# Fitting a minibinder to the surface of a phage protein

The surface we are covering belongs to a phage protein. On one side is an exposed strand, with nonpolar side chains beside it. On the other is a helical face where acidic and small polar residues lie near an arginine and a methionine.

Here is the target, which may be one domain of the protein: MELTINDKDYKFIFGYGFLKELNKKNKINAQGIAVNAGIEAVATNLASGDIETLVDTLRIANATETPRVSEKALAQFIEENGADELFDDVFEELKKSAFTKKKVTGILERMEA

And here is our starting binder, 85 residues long: SKEKKKKVALALLLVFKKYKEEGEIPKEVDENITIELPFPPTIKNLLLIIMNAFDFPAEDVKRFIKVYDKDEDKIKEFFEELINE

In silico complex, binder last:
């Protein structure tokens, strides 16, 4: 996934490094049973239209790439262009990635009315 | 497993009760129920994240959404039913 912001091209990789960063930050213990909930948190919050999750998800996916995108640059891009296309593009990447597609597809199916 | 699902259903009930009592998204209920998430979800999304993370059947998740959207006050009863299956 790529974005052009202020004439700079930024890359976003939804690979193993992305999965590892999510698992560091998203943990649930329920009655002594501990799980990493990174994919579940991202997919659920994105499906609700959460902008903070969208920006954080993009920055985590950009963290392995050069140049690095700032939070300010992403916020400005969203202000000028809206967020709808970004949500769609991120979901398409999550459904496609070998590291996220099984969980993301299952989560979206569970939440489908 | 059925026992694991019942334990997590109890955790979901206790999380929801604490939310209703305090009006804030819980980060912990006791030493055995802790939630570390970088963004504060809605209570609905928190409960969904937990159910998805513990691989609840799609039928249970879809029914939760229907109950929640129709009458939030019935969510305690919903989880009590899962605990007692």

All the structures and binding outcomes here are computational predictions, with no measurement behind them.

Binder residues 32, 34 and 36 pair, backbone to backbone, with target Gln31, Asn29 and Lys27. The following loop rests Phe39 against target Glu52, Thr53 and Asp56. The binder's second helix crosses target Glu40 and Thr44, its third reaches target Arg110 and Met111, and its first leans on target Ala30, Gln31 and Ile33.

Every swap is in the binder, and each mutant is built on the best design so far and compared with it.

## The helical face

We begin with Phe39Asp/Asn45His, and predicted affinity is lower. Asp39 has no stable partner where phenylalanine lay against the target, perhaps because target Glu52 and Asp56 repel it. His45 still touches target Thr44 and Ser48, but the hydrogen bond to Ser48 is gone. Either swap could be responsible.

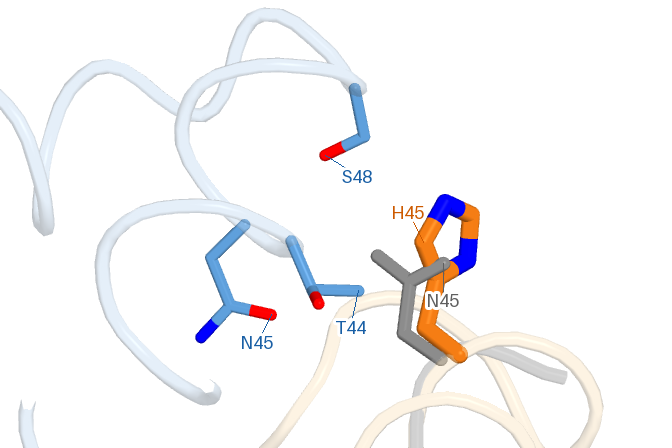
Asn45His beside target Thr44, Asn45 and Ser48, with the old side chain gray, the new one orange and target residues blue. Throughout, dashed lines are the polar contacts of just the one model drawn; some don't hold up in repeat predictions, and the text doesn't count them.

Ala53Asn/Ala58Gln is predicted to bind far worse. Ala53 sits against target Glu40; asparagine hydrogen-bonds to it and reaches target Val35, while Gln58 stays on target Arg110. But the first helix loses contacts with target Ala30 and Ile33, suggesting that extra bulk shifts the binder.

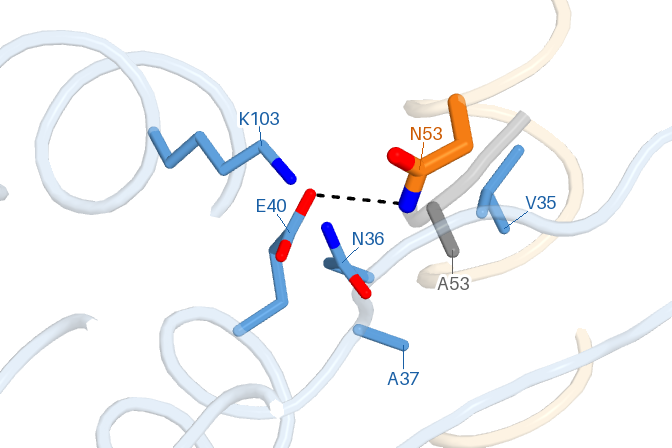
Ala53Asn among target Val35, Ala37 and Glu40.

With Ala53Asn/Phe56Ser, the modelled interaction gets much weaker. The binder cannot be placed reliably, so we have no new contacts to read. Phe56 originally bonds to target Arg110 through its backbone, and its ring may help support the binder's own fold.

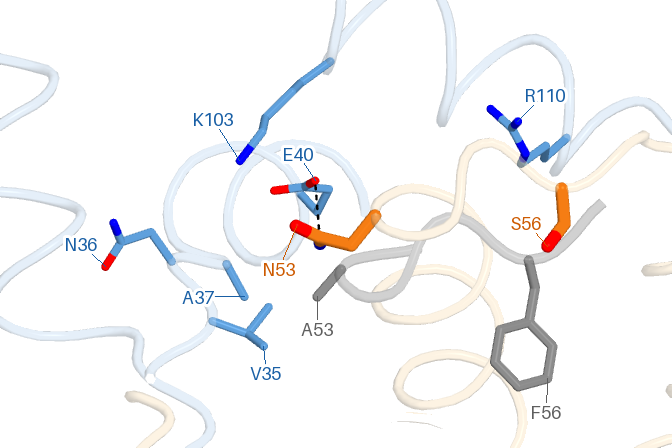
Ala53Asn/Phe56Ser with target Val35, Glu40 and Arg110.

## The strand edge and its neighbours

For Asn32Gln/Thr34Asp, predicted affinity is about the same. Both positions keep their backbone bonds, to target Gln31 and Asn29, as we might expect of bonds that need no particular side chain. Gln32 adds a hydrogen bond to target Gln31 without evident benefit. We stay with the starting design.

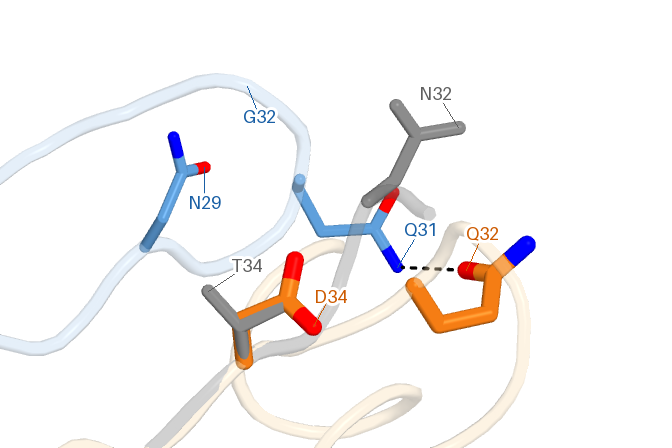
Asn32Gln/Thr34Asp opposite target Asn29, Gln31 and Gly32.

Ala53Arg/Phe54Trp/Ala58Tyr is far inferior by the score. The original residues meet target Glu40, the nonpolar patch around Val35, and Arg110, respectively. All the replacements are larger, so crowding is plausible, but there is no trustworthy model of the complex in which to check.

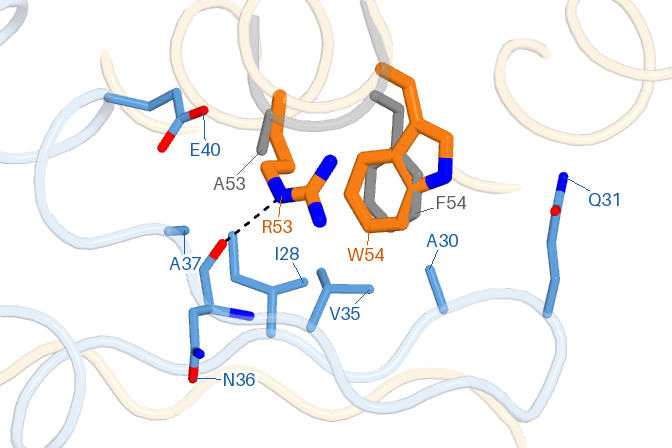
Phe54Trp and Ala53Arg near target Ile28, Ala30, Val35 and Glu40.

Now take Ile35Lys/Glu36Asp/Ile50Trp, whose predicted affinity is much lower. Trp50 extends the contact with target Ile28 to Ala30, but Lys35 finds no lasting partner, and the backbone bonds to target Lys27, Asn29 and Gln31 disappear. The strands have come apart, which probably outweighs any added packing.

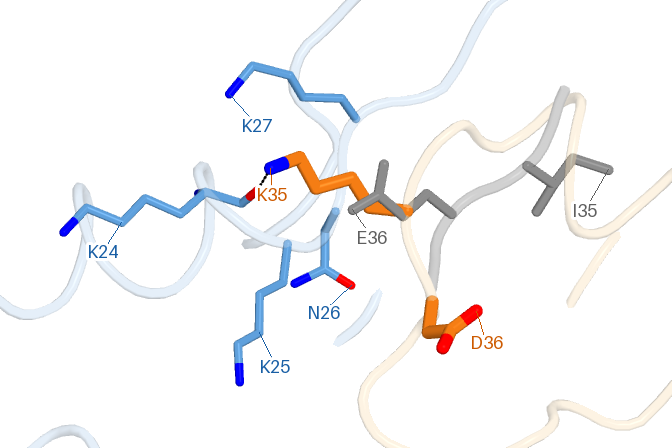
Glu36Asp and Ile35Lys alongside target Lys25, Asn26 and Lys27.

## The acidic patch and the nonpolar patch

Asn32Gln/Phe39Arg/Val61Ala is predicted to bind worse. In place of the ring's packing, Arg39 forms salt bridges with target Glu52 and Asp56. However, Gln32 loses the backbone bond to target Gln31, and the shorter Ala61 no longer reaches target Arg110. Matching charges is not enough in this combination.

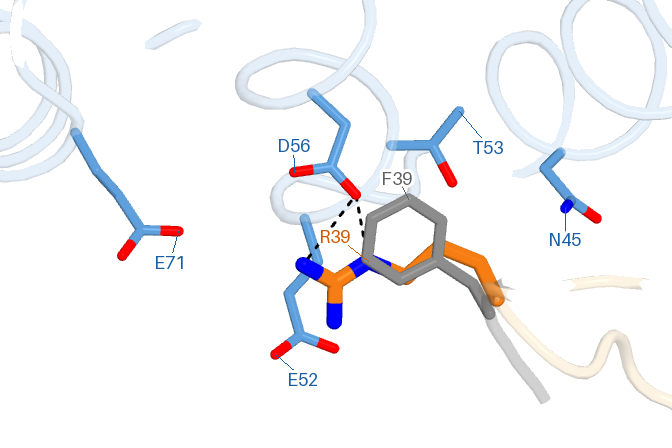
Phe39Arg facing target Glu52, Thr53 and Asp56.

With Lys4Phe/Phe54Ser, the modelled interaction weakens sharply. Position 4 touches target Ile33 either way. Serine, though, gives up the hold that Phe54 has on target Ala30, Ile33 and Val35. Uncovering this nonpolar patch is the likelier cause.

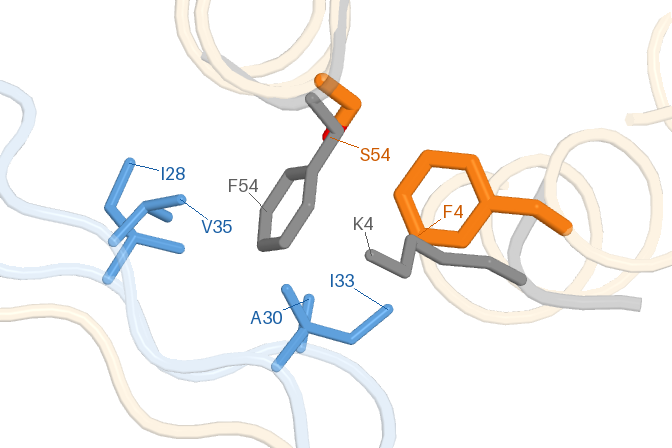
Phe54Ser and Lys4Phe around target Ile28, Ala30, Ile33 and Val35.

Ala11Leu/Phe56Met comes out inferior by the score. Leu11 still meets target Ala30, and Met56 keeps the backbone bond to target Arg110, so the local contacts explain little. Elsewhere, binder Lys4 leaves target Ile33 and binder Lys7 leaves target Gln31, hinting at a displaced first helix.

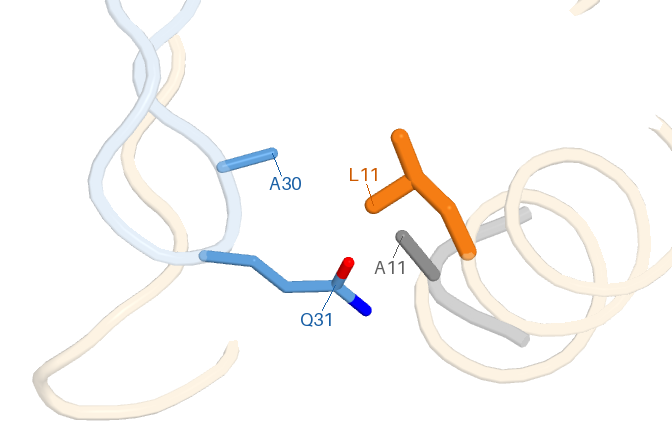
Ala11Leu next to target Ala30 and Gln31.

For Asn32His/Ala53Val, predicted affinity is far lower. His32 preserves the backbone bond to target Gln31. Val53 touches more than alanine does, adding target Val35 and Ala37, yet binder Ala11 comes off target Ala30 and binder Phe39 off target Thr53. Even a modest branch here may wedge the surfaces apart.

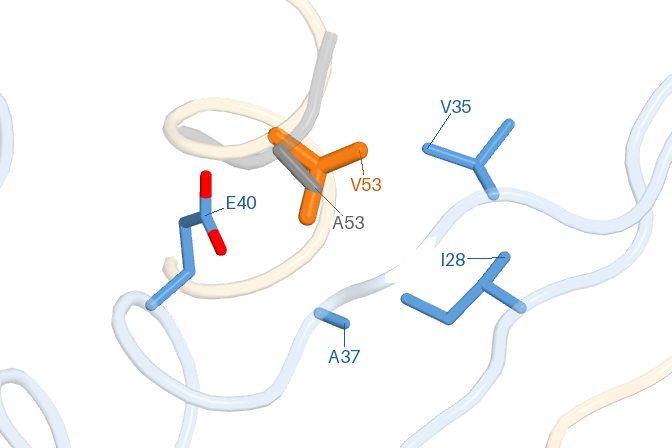
Ala53Val amid target Ile28, Val35, Ala37 and Glu40.

Phe39Gln/Ile65Glu leaves the modelled interaction essentially unchanged. Of the ring's partners, Gln39 retains only target Glu52, while Glu65 lies against target Met111 as isoleucine does. Position 39 apparently need not be aromatic. The starting design is still the best design so far.

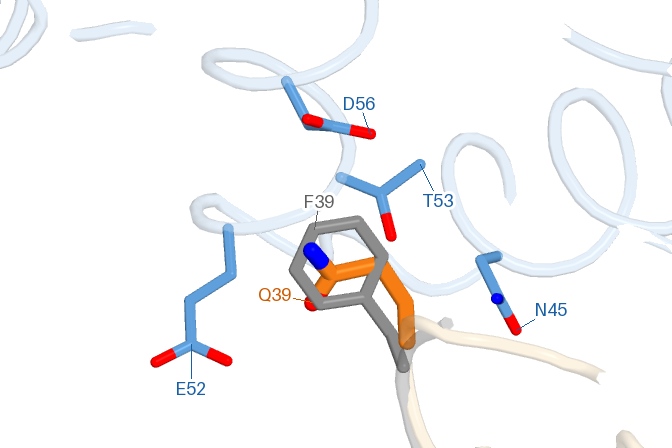
Phe39Gln beside target Glu52, Thr53 and Asp56.

## Around target Glu40, Thr44 and Arg110

Leu10Phe/Asn45Gly/Lys62Met is predicted to bind much worse. Position 10 only grazes the target, before and after. Gly45 loses the hydrogen bond to target Ser48 and most of the contact with Thr44, and glycine may also loosen the helix. Position 62 moves from target Arg110 to Ala113, while binder Asp55 and Phe56 lose their bonds to that arginine.

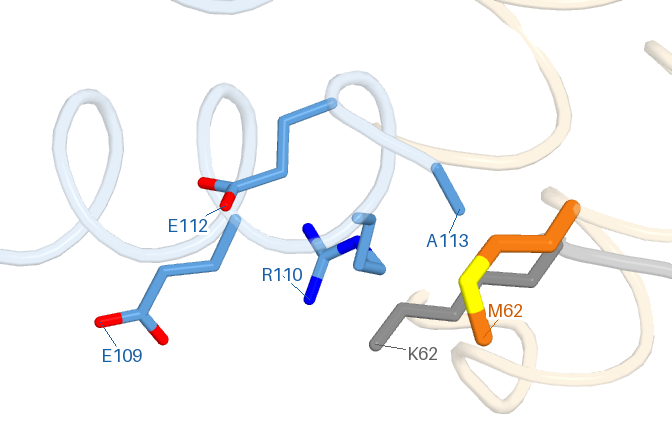
Lys62Met near target Glu109, Arg110, Glu112 and Ala113.

With Glu36Gln/Asn52Leu/Ala53Ile, predicted affinity is much lower. Gln36 keeps its pairing with target Lys27. Leu52 adds target Arg110 to its neighbours, and Ile53 adds target Ile28 and Ala37, but the first helix sheds contacts. This resembles other enlargements of Ala53, although we cannot separate the swaps.

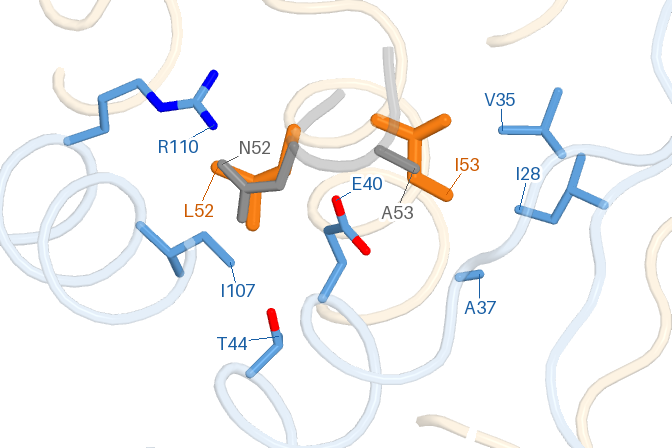
Asn52Leu/Ala53Ile with target Ile28, Ala37, Glu40, Ile107 and Arg110.

Lys7Ala/Val8Ala/Ile49Tyr proves far inferior by the score, and no dependable bound arrangement emerges. Ile49 normally nestles among target Glu40, Ala41 and Thr44, where tyrosine may not fit. The alanines also trim side chains that meet target Ala30, Gln31 and Ile33.

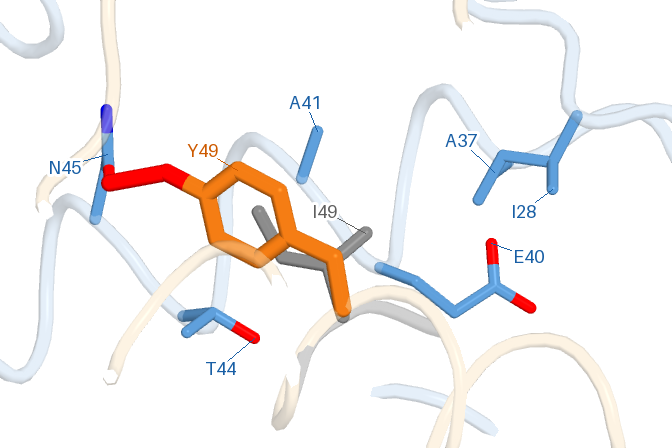
Ile49Tyr with target Glu40, Ala41 and Thr44.

The modelled interaction for Glu36Arg/Asn52Asp gets much weaker. Arg36 keeps the backbone bond to target Lys27 but loses the packing against it. Asp52 leaves target Ile107 and forms a salt bridge with target Arg110, while binder Asp55 loses its own. An acid pressed against target Glu40 may well be costly.

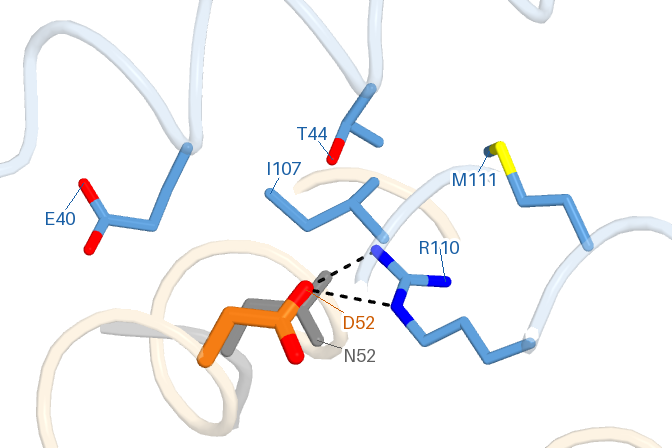
Asn52Asp among target Glu40, Ile107 and Arg110.

## The strand, its loop and the adjoining helices

Thr34Ser/Glu36Ile/Pro38Leu is predicted to bind better, and becomes the best design so far. Ser34 and Ile36 maintain the pairing with target Asn29 and Lys27. Where Pro38 simply rests on target Lys25 and Asn26, Leu38 hydrogen-bonds to both through its backbone. Proline lacks a backbone NH, so replacing it plausibly lets the pairing extend, though the other swaps may contribute. Binder Ile33 and Phe54 also settle onto target Ile28.

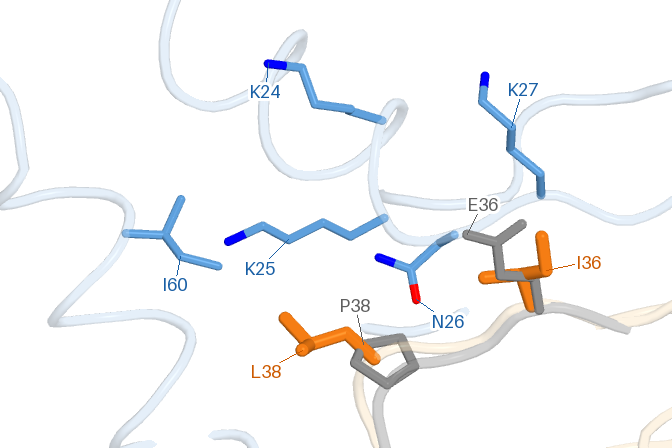
Pro38Leu and Glu36Ile along target Lys25, Asn26 and Lys27.

On that background, Lys7Arg/Ile35Val makes no appreciable difference to predicted affinity. Arginine lies against target Gln31 as lysine does. Val35 meets target Ile28, where isoleucine only brushes Lys27. Both swaps preserve the side chain's character, and neither is carried forward.

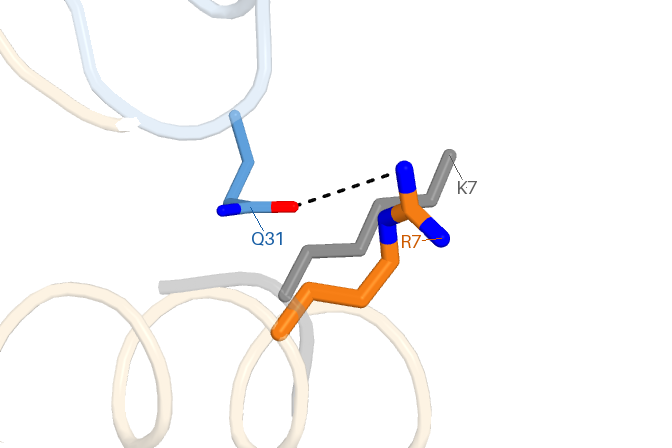
Lys7Arg beside target Gln31.

With Phe39Asn/Asn52Leu, the modelled interaction gets stronger, and we keep both swaps. Phe39, by now lying against target Val42, Thr53 and Asp56, gives way to an amide that hydrogen-bonds to Thr53 and Asp56. Leu52 retains target Glu40 and Ile107 and adds Arg110 and Met111, and binder Val61 reaches that methionine too. Each swap seems to suit its surroundings, but neither is tested alone. Leu52 also appeared in the mutant containing Ala53Ile, which suggests that its companions caused that loss.

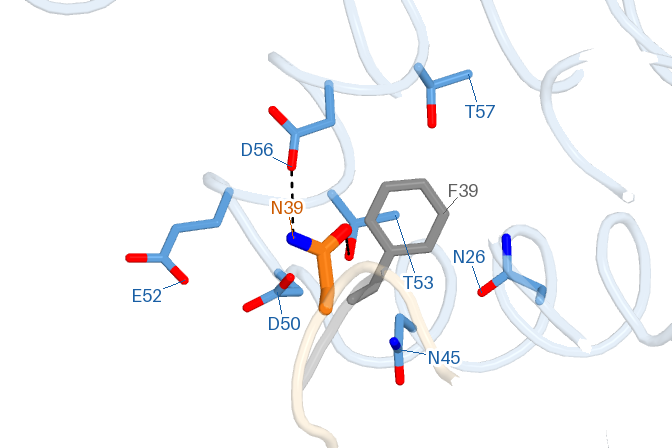
Phe39Asn facing target Glu52, Thr53 and Asp56.

## The whole interface

The best design overall carries Thr34Ser/Glu36Ile/Pro38Leu/Phe39Asn/Asn52Leu. It is predicted to bind far better than the starting design, and its interface is modelled with confidence.

Its sequence is: SKEKKKKVALALLLVFKKYKEEGEIPKEVDENISIILLNPPTIKNLLLIIMLAFDFPAEDVKRFIKVYDKDEDKIKEFFEELINE

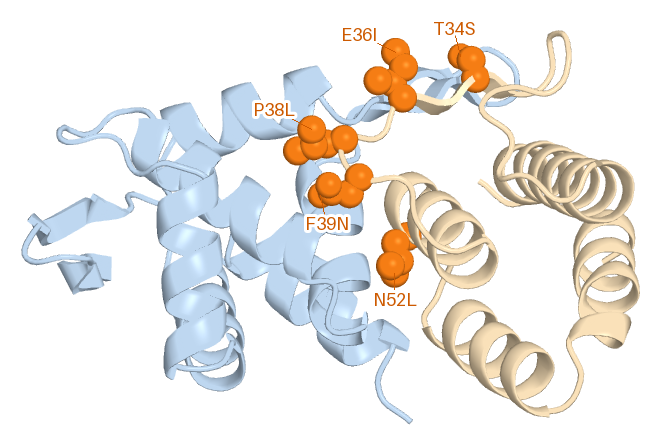
The final complex, with the target pale blue, the binder pale orange and side chains that differ from the start as orange spheres.

So what does this target want? Our swaps always come in groups, so the answer is an inference. The predictions favor unbroken backbone pairing from binder positions 32, 34, 36 and 38 to target Gln31, Asn29, Lys27 and Lys25, with leucine rather than proline at 38.

They favor nonpolar side chains through the middle of the binder's interface: Phe54 over target Ile28, Ala30, Ile33 and Val35; Ile49 against target Ala41 and Thr44; and Leu52 with Val61 at target Arg110 and Met111. At the polar sites they favor neutral amides, with binder Asn39 bonding to target Thr53 and Asp56, and binder Asn45 to target Ser48.

The predictions argue against charges at binder position 39, an acid at 52, bulky rings at 49 and 50, and a small polar residue at 54. Most consistently, they favor keeping alanine at 53, against target Glu40: every mutant that enlarges it is predicted to bind far worse, even when the new side chain touches more of the target.